Q: What surface does this minibinder cover? The target is a DUF1284 domain-containing protein from Bacillales.

Target: MQRILRGHHILCVHGFQGMGYSPEFVKNMTEIVEEIRNNQMNFPIQVISGLDDVCDKCPNKGDGFCKAFDDHVKELDQRIMEHIGLTHGDLFDKAKLLRLTAEKVEPDDLDVLCAGCSWLSYGVCKEGIKKLKKEYKEKASQEEEQS

Starting binder: PKGMSVFEMIDELERLIDKAEETGDKDDLKEFMREAYEAMPDNPFLREFHGMNLGNLYNENYSKEEMEILYRSMKTHLKLYRKANQ

Modelled complex:
């Protein structure tokens, strides 16, 4: 199994709580998020700027572009990928991508990285990043105890 | 919707969503959403909430499972707005 995630969805998956643009979008996003959050699953993720697997069921999806905010969202992708050190087309296993995200991103970085995102004021993405970083601290501690 | 605060509108929306979920009759919810949006057309939350949800409510092809997802999504949105603005 392989997934394609655009740069800003690398962050957004951590803030998802079941709210979305349509039942189809929510079902698709829920499936992807459950795969991401399942520590027993590891699979390749291709990181991109542009339409990805989350966009596939979005009602704003156009033919190769986002009907609502295409240029803005691509700029978000690029800004986030640059912050983490990713390049369009890079392929990572999920565990490595999540570790890089936890290492490189602080909750307060989202004020710059996700500037203009209508969901940012709800705080769900910042809390999601905080939780991810805590999980990866705990994993690092457990690895030391077993060594 | 006349003379209601945004929070009073949210309270009524939550009630009408629960009613639609319990009875299967979403007509009152659809009408109230339209009226609330028309009463405060410049309110960013109501524009966002209406824009995301009203078309989906008019879609008569959604399964019961899909409608449950829609109602849960709508209630989550209202909860997040209330938390962020209290």
């Amino acid at each position: 199994m392989q997934r394609i995630l655009r740069g800003h969805h690398i962050l957004c998956v951590h803030g998802f709580q079941g709210m979305g643009y349509s039942p189809e979008f929510v079902k698709n996003m829920t499936e992807i998020v459950e795969e991401i959050r399942n520590n027993q699953m590891n699979f390749p993720i291709q990181v991109i700027s542009g339409l990805d697997d989350v966009c596939d069921k979005c009602p704003n999806k156009g033919d190769g572009f986002c009907k609502a905010f295409d240029d803005h969202v691509k700029e978000l992708d690029q800004r986030i990928m640059e912050h983490i050190g990713l390049t369009h087309g890079d392929l990572f296993d999920k565990a490595k991508l999540l570790r890089l995200t936890a290492e490189k991103v602080e909750p307060d970085d989202l004020d710059v990285l996700c500037a203009g995102c209508s969901w940012l004021s709800y705080g769900v993405c910042k809390e999601g990043i905080k939780k991810l970083k805590k999980e990866y601290k705990e994993k690092a501690s457990q690895e030391e105890e077993q060594s | 919707p006349k003379g209601m605060s945004v929070f009073e509108m949210i309270d009524e929306l939550e009630r009408l969503i629960d009613k639609a979920e319990e009875t299967g009759d979403k007509d009152d919810l659809k009408e109230f959403m339209r009226e609330a949006y028309e009463a405060m057309p410049d309110n960013p939350f109501l524009r966002e909430f209406h824009g995301m949800n009203l078309g989906n409510l008019y879609n008569e092809n959604y399964s019961k499972e899909e409608m449950e997802i829609l109602y849960r999504s709508m209630k989550t949105h209202l909860k997040l707005y209330r938390k962020a603005n209290q």

A: It covers two stretches of the target, each running from a loop into a helix: Met19 to Lys27, and Trp119 to Val124. The binder meets them mainly with its third and fourth helices. All structures and outcomes here are model predictions, and experiments might disagree.

Q: What does I10V+L54M do? Neither binder residue has a steady target contact.

A: Predicted binding is about the same, so the starting design remains the incumbent. Both replacements also stay off the target, though the binder's Tyr81 loses contact with target Tyr122.

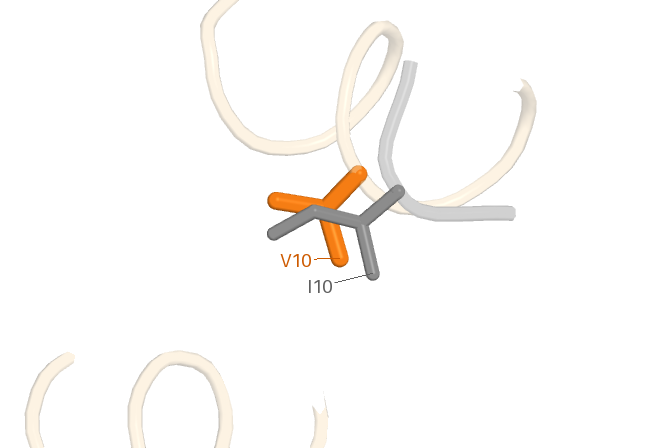
Close-up of I10V, with no target residue near enough to draw; close-ups show old side chains in gray, new ones in orange and target residues in blue. In every panel, a dashed line is a polar contact in that particular model; the text counts only contacts that most of the models share.

Q: And K30R+T76I? Binder Lys30 is off the interface, while Thr76 rests against target Met19.

A: The calculation has no real preference, and the incumbent stays. Ile76 also reaches target Gln17 and Gly18, while binder Asn56 leaves target Ser22. A wider footprint need not bring a predicted gain.

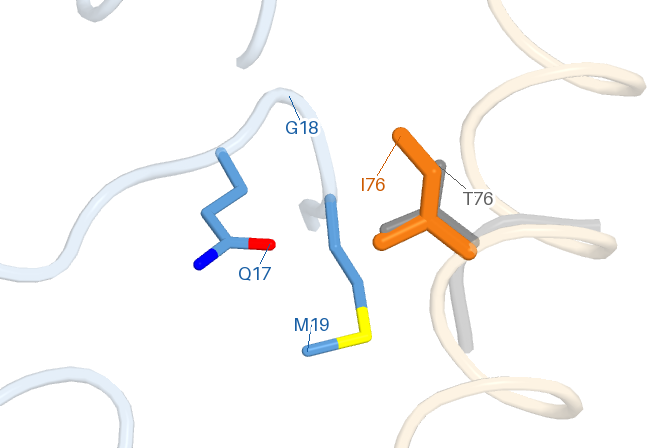
T76I beside target Gln17, Gly18 and Met19.

Q: In E48Y+Y81P, binder Glu48 starts against target Trp119, and Tyr81 against target Tyr122. What happens?

A: The design is far less likely to bind, by the model, and has no reliable placement. Proline may disrupt the fourth helix and tyrosine may crowd Trp119, but their effects cannot be separated.

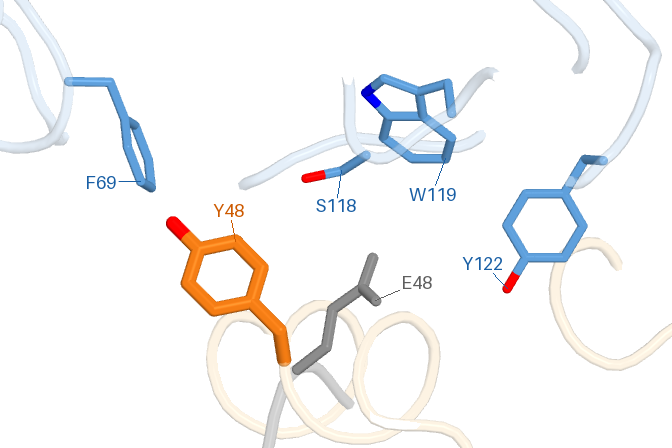
E48Y with target Phe69, Ser118, Trp119 and Tyr122.

Q: What about E48D+E66L+L80D? Besides Glu48, it changes binder Glu66, touching target Pro23 near the like-charged Glu24, and Leu80, touching target Met19, Tyr122 and Val124.

A: The calculation strongly disfavors it and settles on no convincing arrangement. Putting a charge into Leu80's hydrophobic surroundings is one plausible cause.

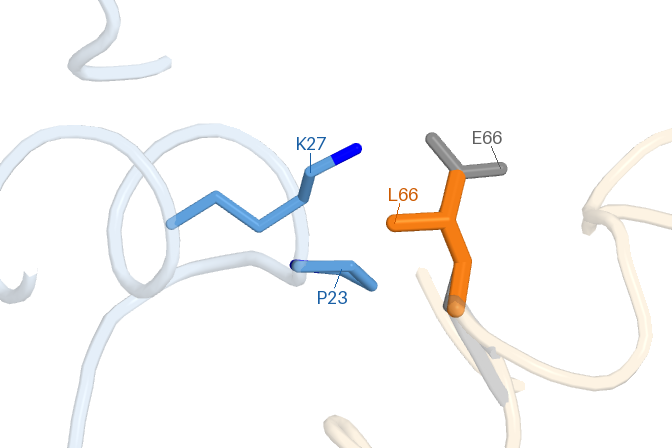
E66L, overlaid on the earlier design's pose, with target Pro23 and Lys27.

Q: How does N56Q+Y62H fare? Binder Asn56 hydrogen-bonds to the target's Tyr21 backbone and touches Ser22; Tyr62 lies against target Pro23 and Glu24, hydrogen-bonding to the latter.

A: The modelled interaction is essentially unchanged, and the incumbent holds. Gln56 touches Ser22 and Pro23, and His62 only Pro23. Both hydrogen bonds vanish, suggesting they are dispensable here.

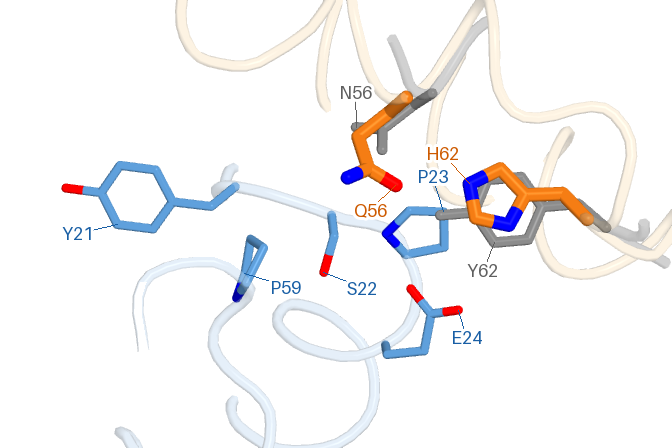
N56Q+Y62H with target Tyr21, Ser22, Pro23, Glu24 and Pro59.

Q: E66A+I69V+L80F revisits Glu66 by target Pro23 and Leu80 by Met19, Tyr122 and Val124. Binder Ile69 touches target Pro23, Val26 and Lys27. The result?

A: A much weaker binder is expected, with no dependable docking position. Smaller side chains may loosen the Pro23 patch, or phenylalanine may fit poorly at 80.

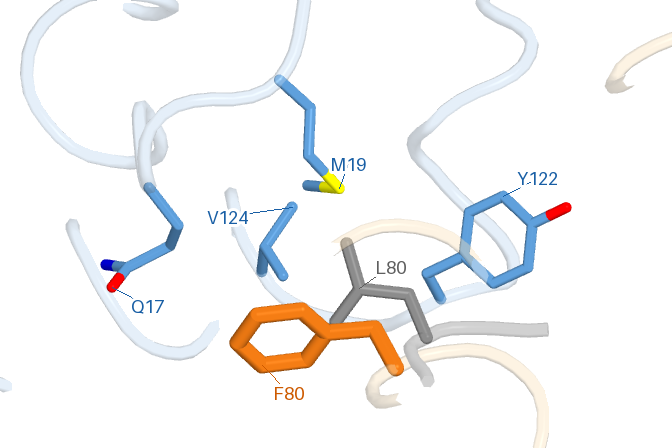
L80F among target Gln17, Met19, Tyr122 and Val124.

Q: And E66D+K83R? Binder Glu66 sits by target Pro23 and Glu24, and Lys83 makes no lasting contact.

A: Predicted binding is stronger, and this becomes the incumbent. Asp66 keeps Pro23 and forms a salt bridge with target Lys27. Arg83 forms one with target Glu127 and hydrogen-bonds to the Tyr122 backbone. The shorter acid probably eases repulsion from Glu24, while arginine's broad charged tip can serve several partners. Either swap, or both, could be responsible.

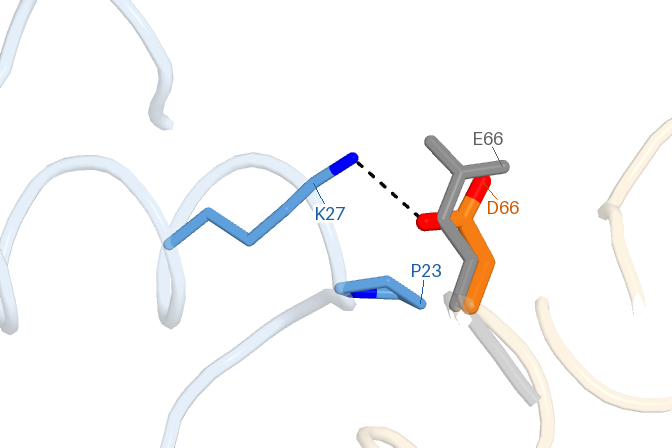
E66D with target Pro23 and Lys27.

Q: What of E48Q+N56T? In the incumbent, Glu48 touches target Trp119 and hydrogen-bonds to Tyr122; Asn56 meets target Tyr21 and Ser22.

A: The modelled interaction gets weaker, so the incumbent stays. Gln48 holds Tyr122 but leaves Trp119, and Thr56 touches only Pro23. Since Asn56's hydrogen bond seemed dispensable earlier, suspicion falls on position 48, though threonine also suits helices poorly.

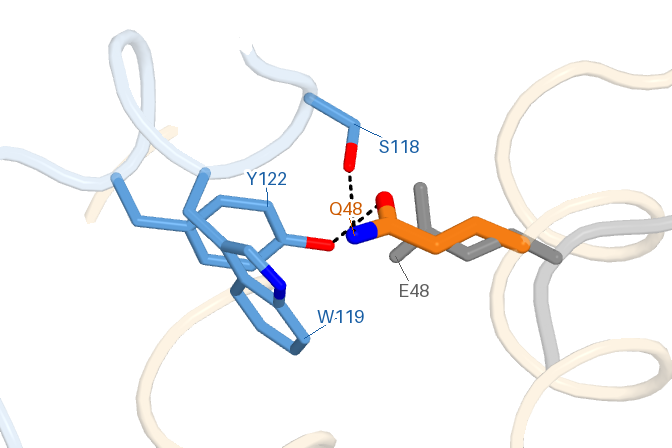
E48Q with target Ser118, Trp119 and Tyr122.

Q: L80A+R83M changes binder Leu80, against target Met19, Tyr122 and Val124, and Arg83, bonded to Tyr122 and Glu127. How does it compare?

A: It is less likely to bind, by the model. Ala80 no longer reaches Val124, and uncharged Met83 loses its hold on the target. These losses apparently outweigh new contacts from binder Glu48 and Thr76.

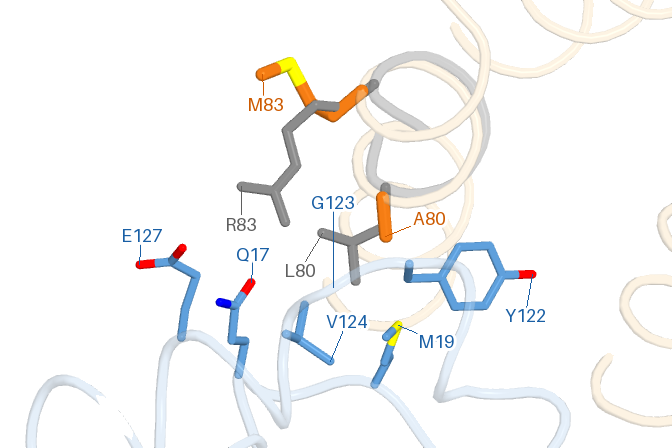
L80A+R83M with target Gln17, Met19, Tyr122, Gly123, Val124 and Glu127.

Q: And M52Y+R83I? Binder Met52 nestles against target Gly20, Tyr21 and Trp119, while Arg83 bonds to Tyr122 and Glu127.

A: This is expected to be a weaker binder. Tyr52 keeps methionine's partners and adds a hydrogen bond to Trp119, but Ile83 contacts nothing steadily. Losing arginine's bonds is the likely cost, as in the previous design.

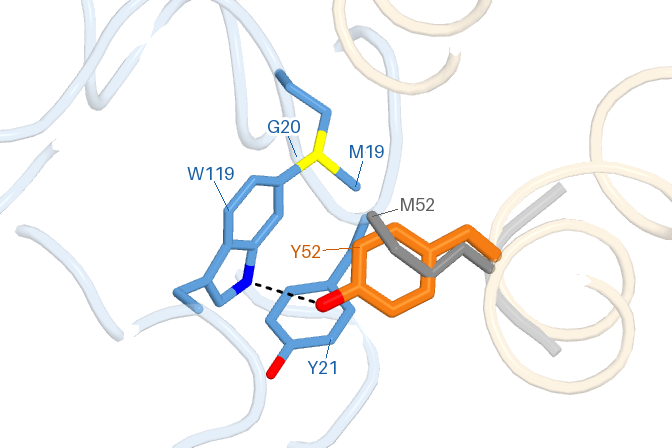
M52Y with target Met19, Gly20, Tyr21 and Trp119.

Q: What does Y62H+D66W do? Binder Tyr62 meets target Pro23 and Glu24; Asp66 touches Pro23 and pairs with Lys27.

A: Predicted binding is far weaker, and the binder's placement becomes uncertain. His62 was tolerated earlier in other company, which points toward Trp66, a bulky residue unable to form the salt bridge.

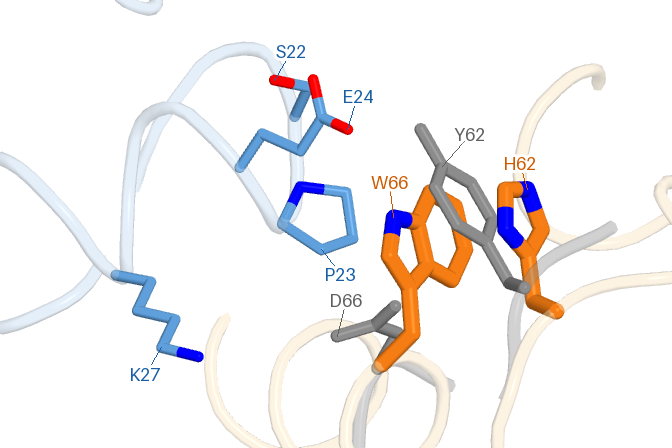
Y62H+D66W with target Ser22, Pro23, Glu24 and Lys27.

Q: How about I10V+R82K, where neither binder residue steadily touches the target?

A: The calculation favors it, making it the incumbent. Both positions remain off the interface. Binder Glu48 now hydrogen-bonds to target Ser118 and Trp119 instead of Tyr122, and His77 leaves Trp119. Any effect is presumably indirect, and Val10 brought no predicted gain in its earlier pairing.

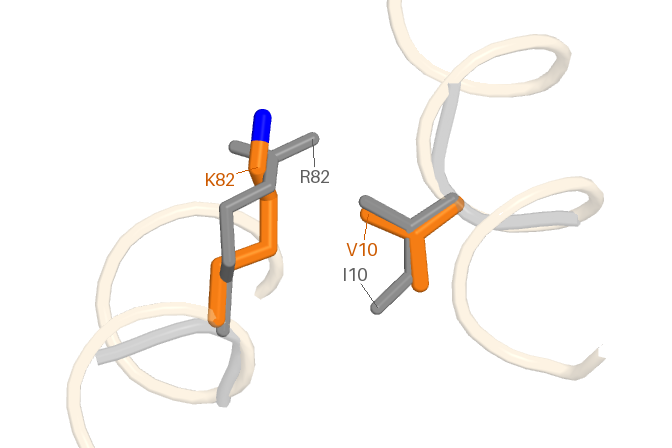
I10V+R82K, with no target residue near enough to draw.

Q: And D66L+I69V? Binder Asp66 meets target Pro23 and Lys27, and Ile69 meets those and Val26.

A: The modelled interaction weakens, and the incumbent stands. Both replacements keep Pro23 but lose Lys27, and Glu48 drops its hydrogen bond to Trp119. Binder Glu65 pairs with Lys27 instead, apparently without making up the difference.

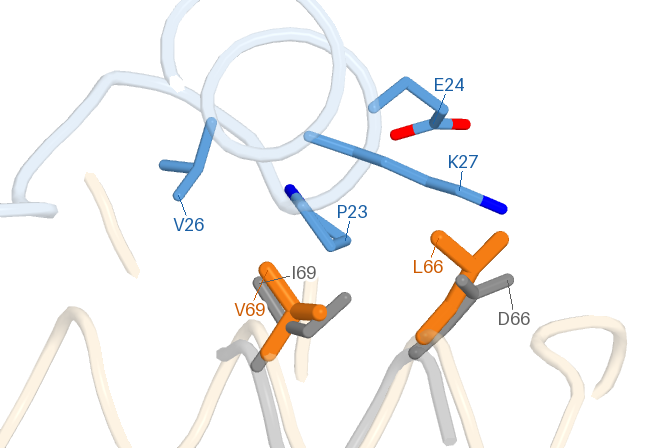
D66L+I69V with target Pro23, Glu24, Val26 and Lys27.

Q: E14I+L46I+Y58K alters binder residues in the first and third helices, none in steady contact with the target. What follows?

A: It is more likely to bind, by the model, and takes over as the incumbent. The new residues also stay clear of the target, while Glu48 gains packing against Trp119. The helices may settle differently, but the contacts offer little explanation.

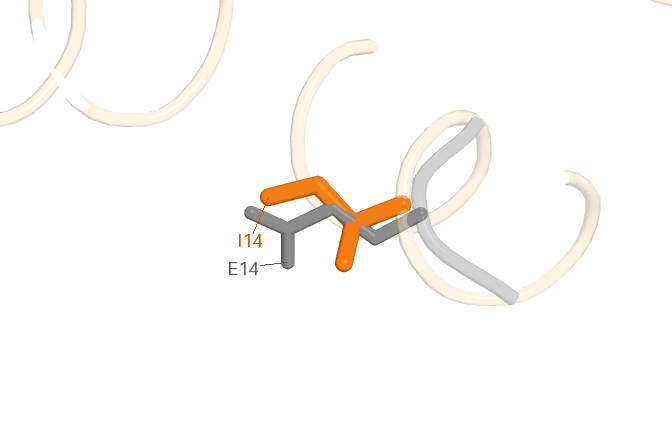
E14I, with no target residue near enough to draw.

Q: What about E48A+T76S? Binder Glu48 hydrogen-bonds to target Ser118 and Trp119 and lies against the latter; Thr76 touches target Met19.

A: Predicted binding is much weaker. Ala48 has no steady partner, Ser76 only grazes Gln17 and Met19, and binder Met52 loses target Gly20. Trimming both side chains probably loosens the grip on both target stretches.

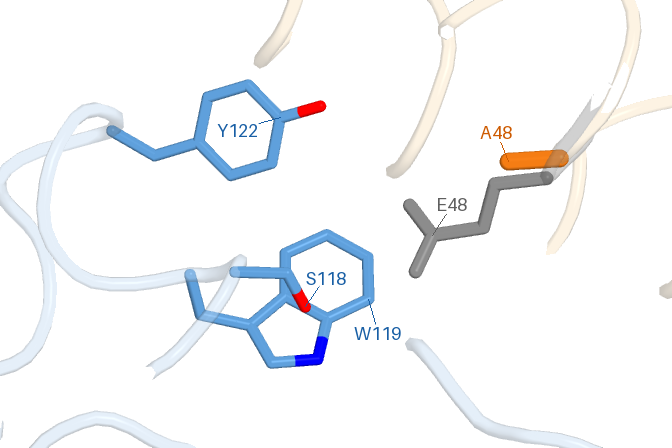
E48A with target Ser118, Trp119 and Tyr122.

Q: And T76D+L80V+A84V? Binder Thr76 touches target Met19, Leu80 touches Tyr122 and Val124, and Ala84 touches Tyr122.

A: The calculation heavily disfavors it. Asp76 merely brushes Gln17, Gly18 and Met19; Val80 shifts to Gln17 and Met19; Val84 keeps Tyr122. Binder Glu48 also loses Trp119. A charge beside Met19 and branched valines in the helix may disturb the fit, despite new hydrogen bonds elsewhere.

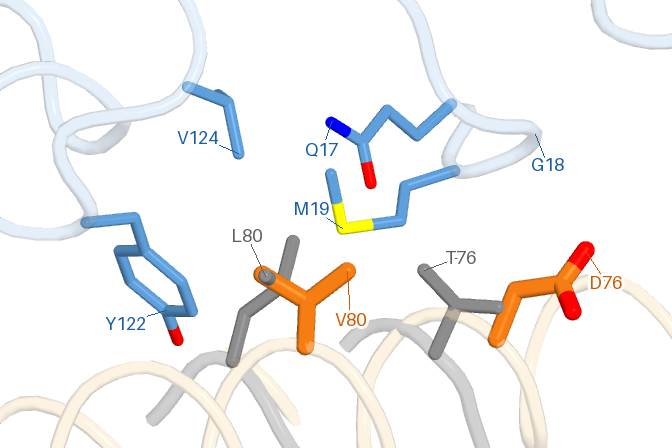
T76D+L80V with target Gln17, Gly18, Met19, Tyr122 and Val124.

Q: Which design comes out best?

A: The one carrying I10V+E14I+L46I+Y58K+E66D+R82K+K83R. It is expected to be a far stronger binder than the start, with a confidently modelled interface.

Final binder: PKGMSVFEMVDELIRLIDKAEETGDKDDLKEFMREAYEAMPDNPFIREFHGMNLGNLKNENYSKEDMEILYRSMKTHLKLYKRANQ

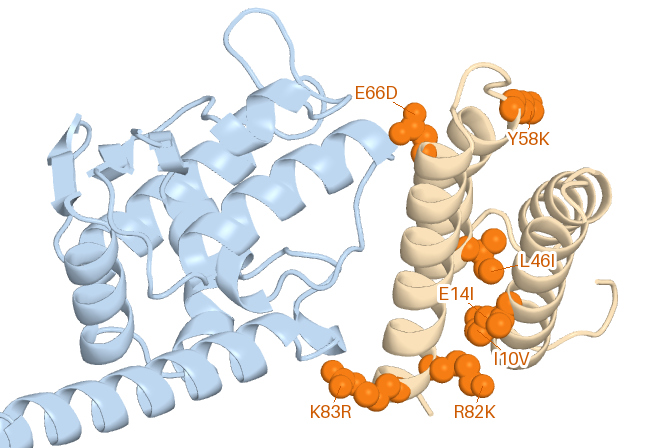
The final complex, with the target pale blue, the binder pale orange and side chains that differ from the start as orange spheres.

Q: What does this target want from a binder?

A: The predictions favor a hydrophobic center flanked by complementary charges. Binder Met52 lies against target Gly20, Tyr21 and Trp119, Ile69 against Pro23 and Val26, and Leu80 against Tyr122 and Val124. Binder Ser73 and His77, never varied, hydrogen-bond to the target's Gly20 backbone and Tyr122. Around these, the calculation prefers binder Asp66 for target Lys27, Arg83 for Glu127, and Glu48 for Ser118 and Trp119. Position 76 accepts threonine or isoleucine beside Met19, and 56 and 62 allow some polar alternatives.

The predictions argue against replacing Glu48 or Leu80, shortening Ile69, putting hydrophobic residues at 66 or 83, serine or aspartate at 76, and proline in the fourth helix. Because every design combines swaps, these preferences for individual positions remain inferences.